# Editing a minibinder against an Rv0428c-like SH3 domain protein

The target was a histone acetyltransferase Rv0428c-like SH3 domain-containing protein from Actinomycetes, possibly just one domain of it. Its binding site combined β-strands bearing valines and basic side chains with an arginine-bearing loop and a proline-rich stretch.

Target sequence: MRITGSDVGRRVSVRRVLEVGPEGRPVFGDVVGELLSWTDGRLAVRRRDGAVVEVDERALVAGKTVPPPPARRGRRRGAGGDG

Starting binder, 72 residues: DNEIVDEIMDLIEDFMENPGMTIKKFLRKMRKVVKNASKETLRKILELAEQFLFGYNLRKVKKFLRELIAQN

Predicted starting complex, target first:
Amino acid sequence: MRITGSDVGRRVSVRRVLEVGPEGRPVFGDVVGELLSWTDGRLAVRRRDGAVVEVDERALVAGKTVPPPPARRGRRRGAGGDG
Amino acid sequence: DNEIVDEIMDLIEDFMENPGMTIKKFLRKMRKVVKNASKETLRKILELAEQFLFGYNLRKVKKFLRELIAQN
């Protein structure tokens, strides 16, 4: 399954090339979060912790939509819930 | 159990966001959470892993879960 710009607003898990290592072997990085935008050849993904990771479309290897996070429990531990 | 599945989703996301967590440490944590999980719950977790993970990490997690399912 591939993601597209029409998935903006959905949660996604993406793998992209971070760098090319020795002998041309790629180094991958994965990120999960809300797909905030896909413009000008760049994706912006907001992680659960609030950090926004930008991904160059040319470095994108794979992407999937993922289930929404667990309701209020999934973002807060032990104290009152959030969302 | 829905709570086990939810906890595993949180753990998967922690793993993907934390470069310091090895696959070995992740699987150790997962084993503790799923210790008493039913086959049905383990199958749901396998599906969840397939939705989030890629490559080597996905292969290791699938092997781990399939072995647990086989033991139940």
């Amino acid at each position: 399954m591939r993601i597209t710009g029409s998935d903006v607003g959905r949660r996604v898990s993406v793998r992209r090339v971070l760098e090319v290592g020795p002998e041309g072997r790629p180094v991958f990085g994965d990120v999960v979060g809300e797909l905030l935008s896909w413009t000008d050849g760049r994706l912006a993904v907001r992680r659960r912790d609030g950090a926004v990771v930008e991904v160059d479309e040319r470095a994108l290897v794979a992407g999937k939509t993922v289930p929404p996070p667990p309701a209020r429990r999934g973002r807060r531990r032990g104290a009152g819930g959030d969302g | 159990d829905n709570e086990i599945v939810d906890e595993i989703m949180d753990l998967i996301e922690d793993f993907m966001e934390n470069p310091g967590m090895t696959i070995k440490k992740f699987l150790r944590k997962m084993r503790k959470v799923v210790k008493n999980a039913s086959k049905e719950t383990l199958r749901k977790i396998l599906e969840l892993a397939e939705q989030f993970l890629f490559g080597y990490n996905l292969r290791k997690v699938k092997k781990f879960l399939r072995e647990l399912i086989a033991q139940n």

The binder met this site with helix 1, helix 3 and the loop after helix 3. Each step edited the best binder so far, called the reference, and was judged against it. All structures were computed, so every effect on binding is a prediction rather than a measurement.

## Step 1. Phe54 to Pro

Binder phenylalanine 54 was changed to proline. Its ring had rested against target Ser13, Val14, Arg15, Asp30, Ala62 and Lys64. By the model's reckoning, the variant was a far weaker binder than the reference and was discarded. No reliable bound arrangement emerged, probably because proline could not cover this broad patch and also constrained the loop.

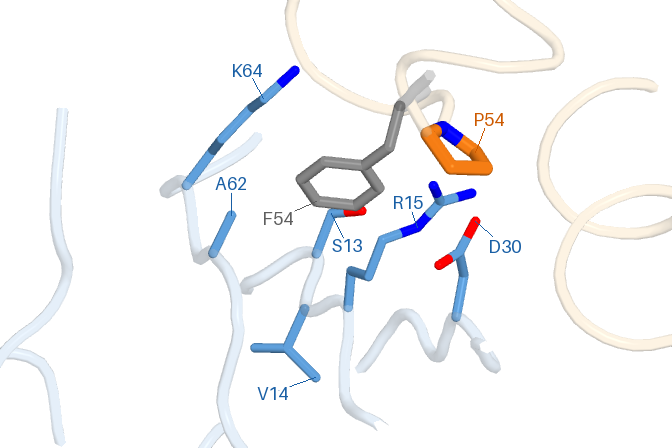
Binder Phe54 (gray) to proline (orange), with the variant laid onto the earlier pose, among target Ser13, Arg15, Asp30 and Lys64 (blue). The close-ups each come from a single predicted structure, whose polar contacts are dashed; the description keeps to bonds found in a majority of the models.

## Step 2. Glu13 to Asn

Binder glutamate 13, which formed salt bridges with target Arg11 and Arg48 and touched Val32, became asparagine. Predicted binding strength seemed far lower than for the reference, and the edit was dropped. The variant could not be placed with confidence. A shorter, neutral side chain presumably could not hold the arginines.

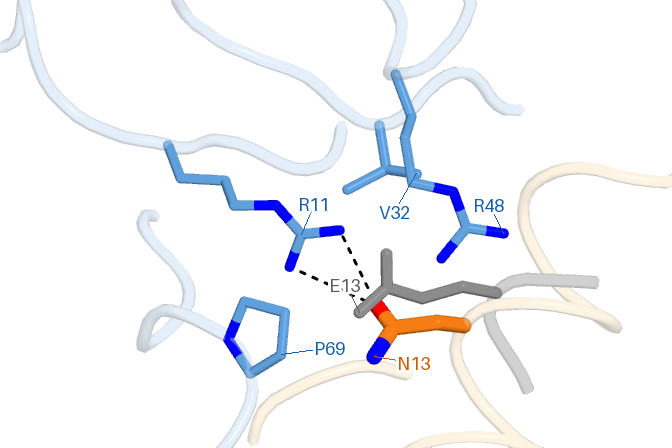
Binder Glu13 to asparagine, with target Arg11, Val32, Arg48 and Pro69.

## Step 3. Met9 to Tyr, Phe54 to Tyr

Binder methionine 9 and phenylalanine 54 both became tyrosine. The methionine had touched target Pro67 and Pro70, while the phenylalanine covered the strand patch. With these edits introduced, the predicted verdict was improvement, and the variant became the reference.

Tyr9 lay along target Pro67 through Pro70 and hydrogen-bonded to Arg11 and the Pro67 backbone. Tyr54 kept the earlier packing and added a hydrogen bond to the target's Ser13 backbone, although binder Phe52 lost touch with target Pro67. Combining ring packing with hydrogen bonding plausibly helped, but neither edit could be credited alone.

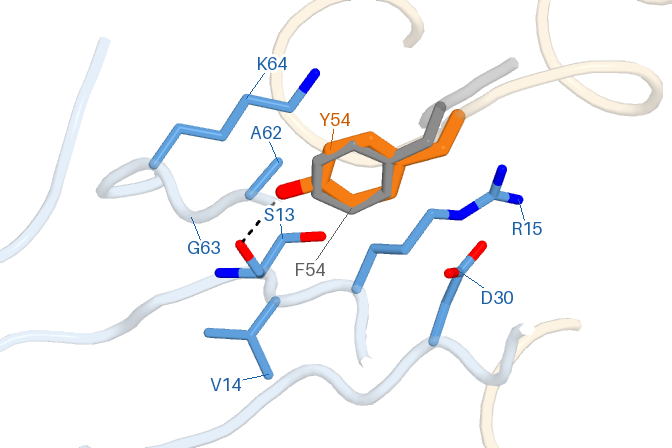
Binder Phe54 to tyrosine, with target Ser13, Arg15, Asp30 and Lys64.

## Step 4. Leu53 to Tyr

Binder leucine 53, whose backbone hydrogen-bonded to target Lys64, became tyrosine. The computed effect on binding was unfavorable, so the reference kept leucine. The backbone bond persisted and no new contact appeared, leaving the decline unexplained by the contacts.

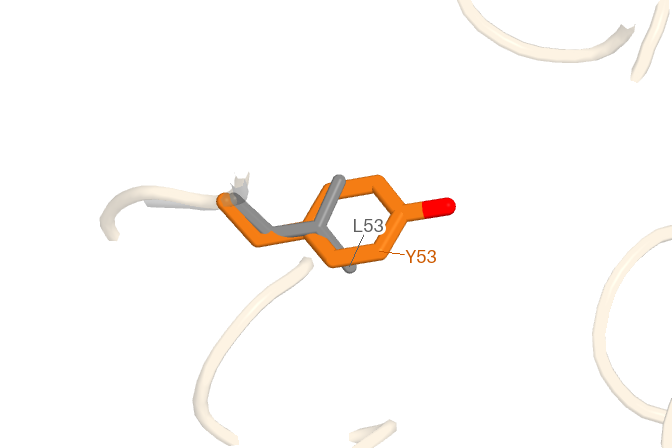
Binder Leu53 to tyrosine, with no target residue close enough to draw.

## Step 5. Glu13 to Ala

Binder glutamate 13, still paired with target Arg11 and Arg48, became alanine. The binder bearing this edit was predicted to stick less well than the reference and was set aside. Ala13 only grazed target Arg48, and the salt bridges vanished. Together with the asparagine result, this suggested that the position needed its negative charge.

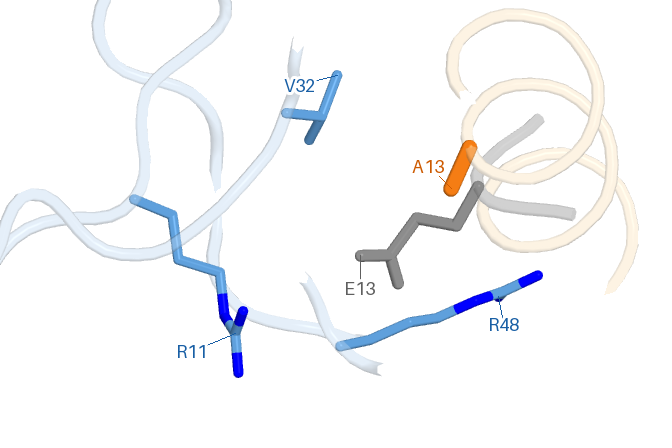
Binder Glu13 to alanine, with target Arg11, Val32 and Arg48.

## Step 6. Tyr9 to Phe, Gln51 to Arg

The binder's edits were tyrosine 9 to phenylalanine and glutamine 51 to arginine. Tyr9 had lined the target's prolines and hydrogen-bonded to Arg11 and Pro67; Gln51, on helix 3, had touched target Pro67. The model rated the variant a weaker binder than the reference, and neither edit was kept.

Phe9 retained the proline packing without the hydrogen bonds. Arg51 still touched target Pro67 and bonded to the Thr65 backbone, while binder Phe52 regained target Pro67. Loss of the tyrosine hydroxyl was a likely cost, though arginine may have contributed.

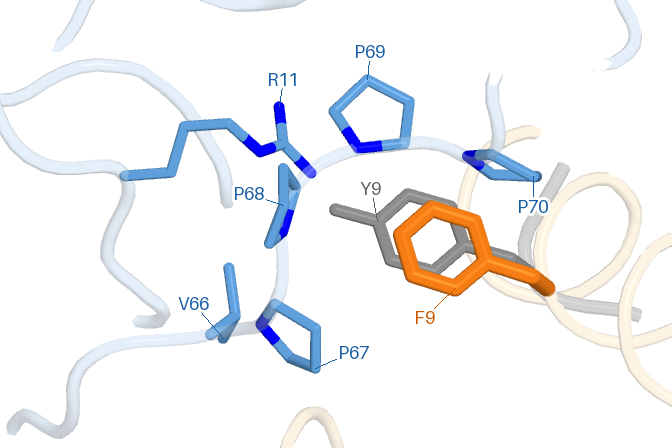
Binder Tyr9 to phenylalanine, with target Arg11 and Val66 through Pro70.

## Step 7. Tyr9 to His, Glu13 to Arg

Binder tyrosine 9 became histidine and glutamate 13 became arginine. The old residues had engaged the target's prolines and Arg48, respectively, and shared target Arg11. Computed binding strength appeared far below that of the reference, which stood. No dependable complex was found. Placing arginine among target arginines probably caused repulsion, but its effect could not be separated from that of histidine.

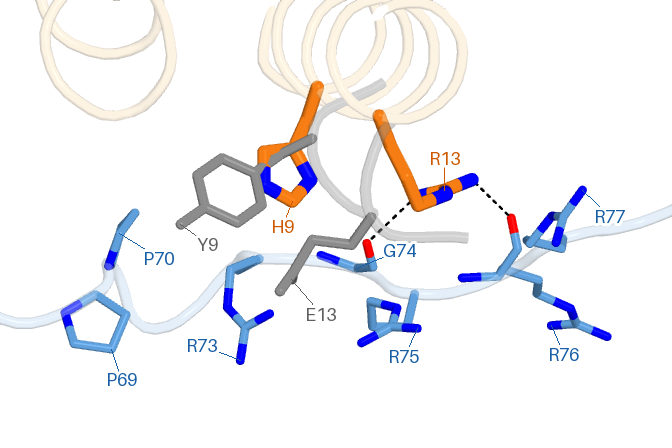
Binder Tyr9 to histidine and Glu13 to arginine, with target Pro69, Pro70 and Arg73 through Arg77.

## Step 8. Gln51 to Arg, Phe52 to Asn

Binder glutamine 51 became arginine and phenylalanine 52 became asparagine. Gln51 had touched target Pro67; Phe52 had rested on target Val32 and Val66 and made a backbone hydrogen bond to Ser13. The predicted verdict was severe impairment, and both edits were discarded. The binder's placement became uncertain. Removing a hydrophobic ring from the valines was a plausible cause, although that change was never tested alone.

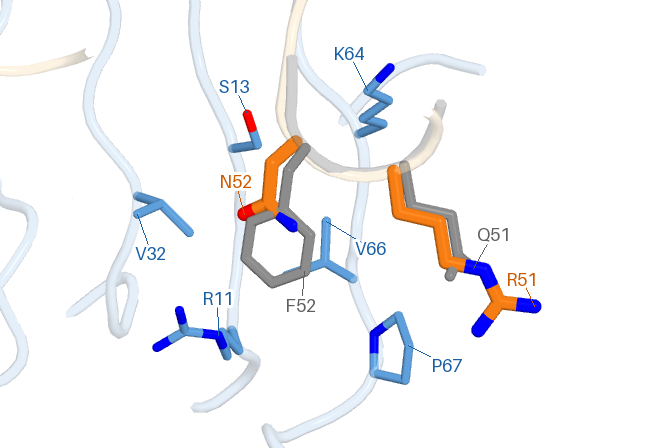
Binder Phe52 to asparagine and Gln51 to arginine, with target Ser13, Val32, Val66 and Pro67.

## Step 9. Glu17 to Gln, Leu53 to Ile

Binder glutamate 17 became glutamine and leucine 53 became isoleucine. Glu17, on helix 1, had lain against target Arg47, Arg48 and Asp49, bonding to the backbone there and pairing with Arg48, but approaching the like charge of Asp49. Leu53 had bonded through its backbone to target Lys64. The pair had essentially no predicted effect, and the reference was retained.

Gln17 touched only target Arg47, Ile53 scarcely reached target Lys64, and binder Asp14 lost its salt bridge. Meanwhile, binder Glu13 gained contact with target Val32, and binder Tyr54 bonded to the target's Lys64 backbone. These gains and the relief of repulsion may have offset the losses.

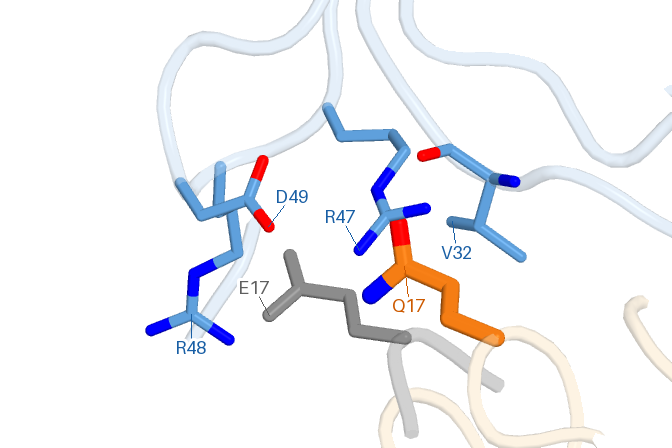
Binder Glu17 to glutamine, with target Val32, Arg47, Arg48 and Asp49.

## Step 10. Asp14 to Glu, Tyr54 to Ile

Binder aspartate 14, paired with target Arg48, became glutamate, and tyrosine 54, on the strand patch, became isoleucine. This binder was expected to hold the target far less well than the reference and was rejected.

Glu14 found no lasting partner, and Ile54 merely brushed target Arg15 and Lys64. Binder Glu17 also lost its bonds to target Arg48. As with proline, the result fitted a need for an aromatic ring at position 54, though the accompanying edit may have shared the blame.

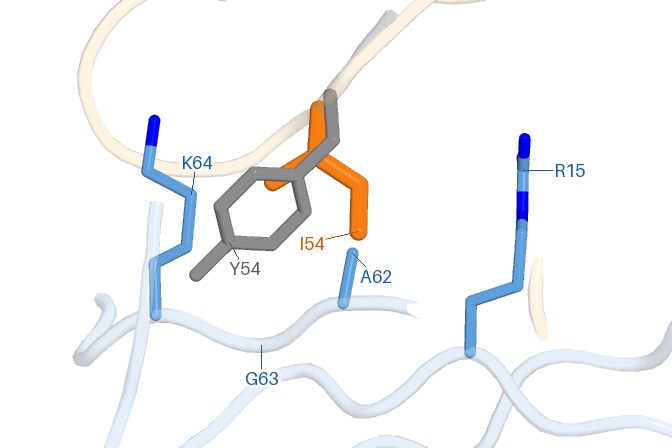
Binder Tyr54 to isoleucine, with the old binder laid onto the new pose, beside target Arg15, Ala62, Gly63 and Lys64.

## Step 11. Glu17 to Ser

Binder glutamate 17, lying against target Arg47 through Asp49, became serine. In the model's estimation, the variant was about as good a binder as the reference, which stayed in place. Ser17 made only glancing contact with target Val32 and Arg47. Binder Glu13 gained target Val32 but lost its salt bridge to Arg48. Glutamate 17 apparently offered little net benefit, perhaps because target Asp49 repelled it.

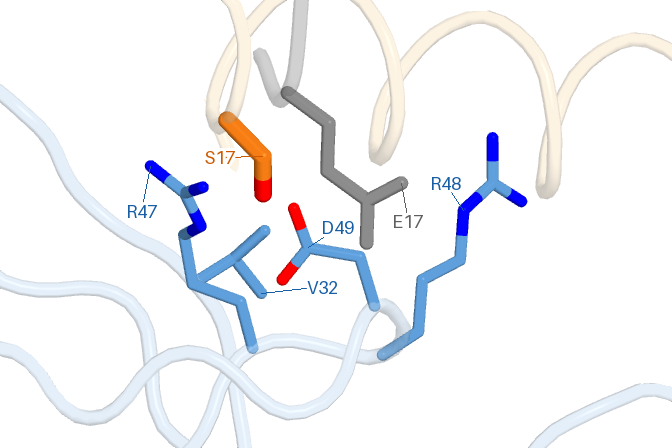
Binder Glu17 to serine, with target Val32, Arg47, Arg48 and Asp49.

## Step 12. Tyr9 to Arg, Tyr54 to Asp

Binder tyrosine 9 became arginine and tyrosine 54 became aspartate. Their rings had covered the target's prolines and strand patch, respectively. Modelled binding strength fell far below that of the reference, so both tyrosines stayed. No trustworthy binding mode remained. Charged side chains were probably poor substitutes on surfaces suited to flat rings, though their separate costs were unknown.

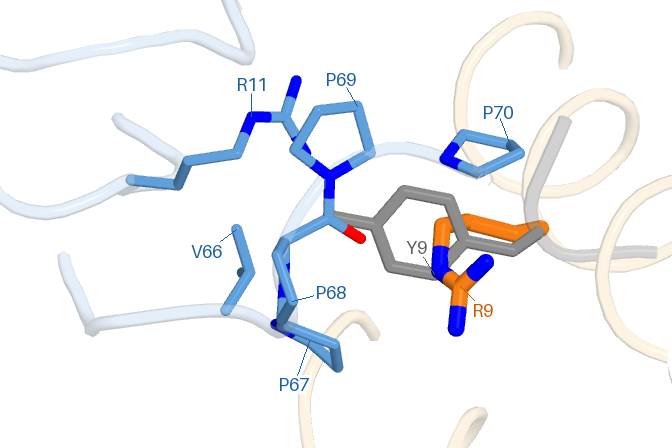
Binder Tyr9 to arginine, with target Arg11 and Val66 through Pro70.

## Step 13. Met16 to Val

Binder methionine 16, reaching from helix 1 to target Asp30 and Val32, became valine. With valine introduced, the computed verdict was impairment, and the edit was dropped.

Val16 touched the same residues, but binder Asp14 and Glu17 lost their salt bridges to target Arg48. Binder Tyr54 gained a bond to the target's Lys64 backbone. The short, branched side chain may have fitted less well and shifted the helix.

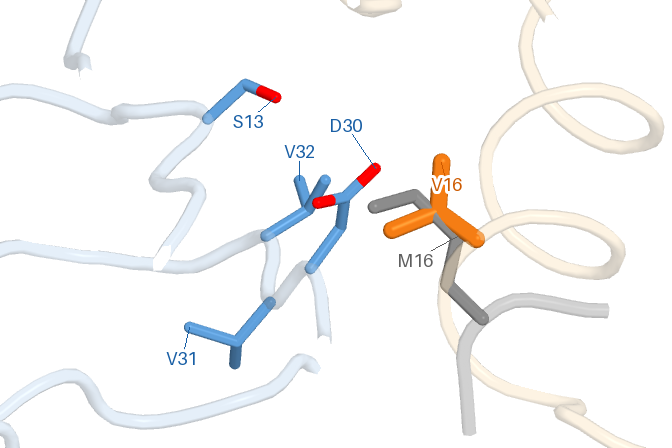
Binder Met16 to valine, with target Ser13, Asp30, Val31 and Val32.

## Step 14. Met16 to Leu

Binder methionine 16, resting on target Asp30 and Val32, next became leucine. The predicted effect was unfavorable, and the reference was unchanged. Leu16 kept the same partners, so the contacts offered no explanation. Since valine had also fared worse, methionine's flexible, unbranched shape may have mattered.

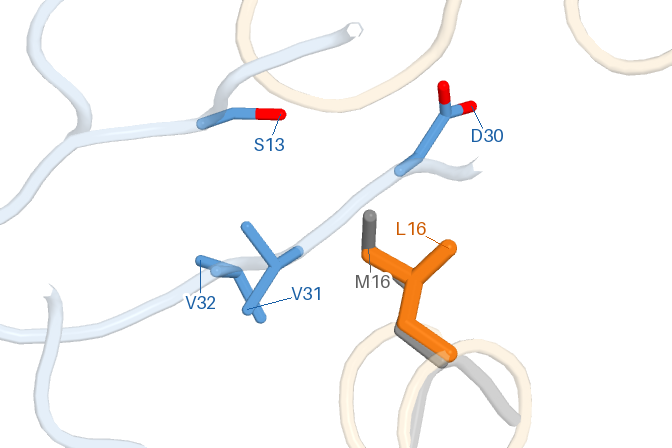
Binder Met16 to leucine, with target Ser13, Asp30, Val31 and Val32.

## Step 15. Asp14 to Trp, Met16 to Ser

Binder aspartate 14, paired with target Arg48, became tryptophan, and methionine 16, against target Asp30 and Val32, became serine. The resulting binder was predicted to stick less well than the reference and was not kept.

Trp14 made no consistent contact, and Ser16 hardly reached methionine's former partners. Binder Glu17 lost its salt bridge, and binder Leu48 left target Pro67. Reduced charge pairing and packing could both have contributed.

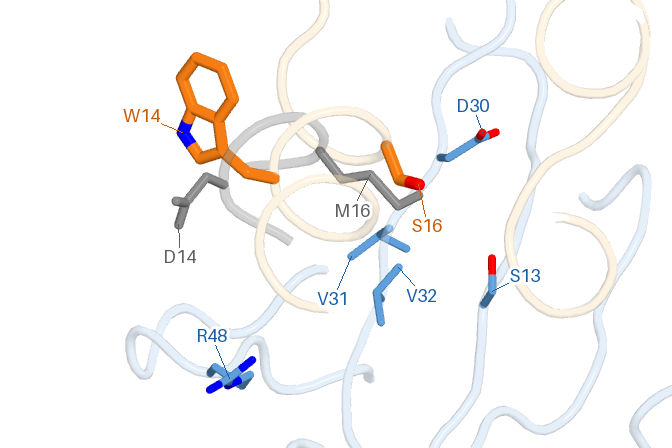
Binder Met16 to serine and Asp14 to tryptophan, with target Asp30, Val32 and Arg48.

## Step 16. Glu17 to Asn

Binder glutamate 17, paired with target Arg48 and close to Arg47 and Asp49, became asparagine. By the model's reckoning, this variant was a far stronger binder than the reference and replaced it.

Asn17 hydrogen-bonded to the target's Val32 backbone and packed against Val32 and Arg47. Binder Glu13 gained target Val32, binder Phe52 regained target Pro67, and binder Tyr54 added a hydrogen bond to target Ser13. Binder Asp14 and Leu48 lost their respective contacts with target Arg48 and Pro67. Glutamine and serine had also removed the charge without evident gain, so the likely advantage was an amide of suitable length to meet the strand backbone.

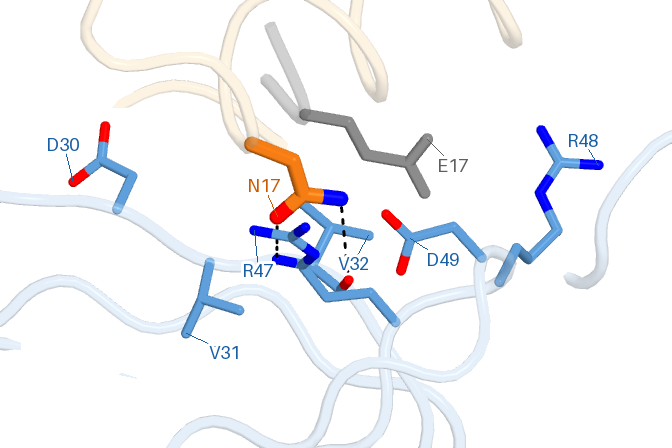
Binder Glu17 to asparagine, with target Val32, Arg47, Arg48 and Asp49.

## What the predictions favored

The best design carried methionine 9 to tyrosine, glutamate 17 to asparagine and phenylalanine 54 to tyrosine. It was predicted to bind far better than the starting design, with a confidently modelled interface.

Final binder: DNEIVDEIYDLIEDFMNNPGMTIKKFLRKMRKVVKNASKETLRKILELAEQFLYGYNLRKVKKFLRELIAQN

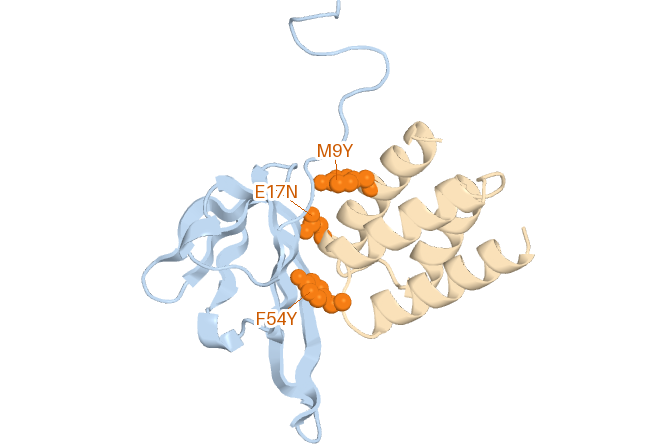
The final complex, with the target pale blue, the binder pale orange and side chains that differ from the start as orange spheres.

On binder helix 1, the predictions favored tyrosine at position 9 to cover the target's prolines and bond to its Arg11, and glutamate at 13 to bridge target Arg11 and Arg48, supported by binder Asp10. They preferred flexible methionine at 16 and asparagine at 17, whose short amide reached the target's Val32 backbone.

Around the end of helix 3, they favored aromatic residues: Phe52 over the target's valines and Tyr54 across its strand patch. Binder Glu50, Phe52 and Leu53 supplied backbone hydrogen bonds to target Lys64 or Ser13.

The single edits to avoid were neutral residues at binder position 13, branched ones at 16, tyrosine at 53 and proline at 54. Paired edits also argued, less directly, against arginine at 9, 13 or 51 and against removing the rings at 52 and 54. Although the site was rich in arginine, the predictions rewarded negative charge selectively, favoring it at position 13 but preferring a well-placed neutral hydrogen bond at 17.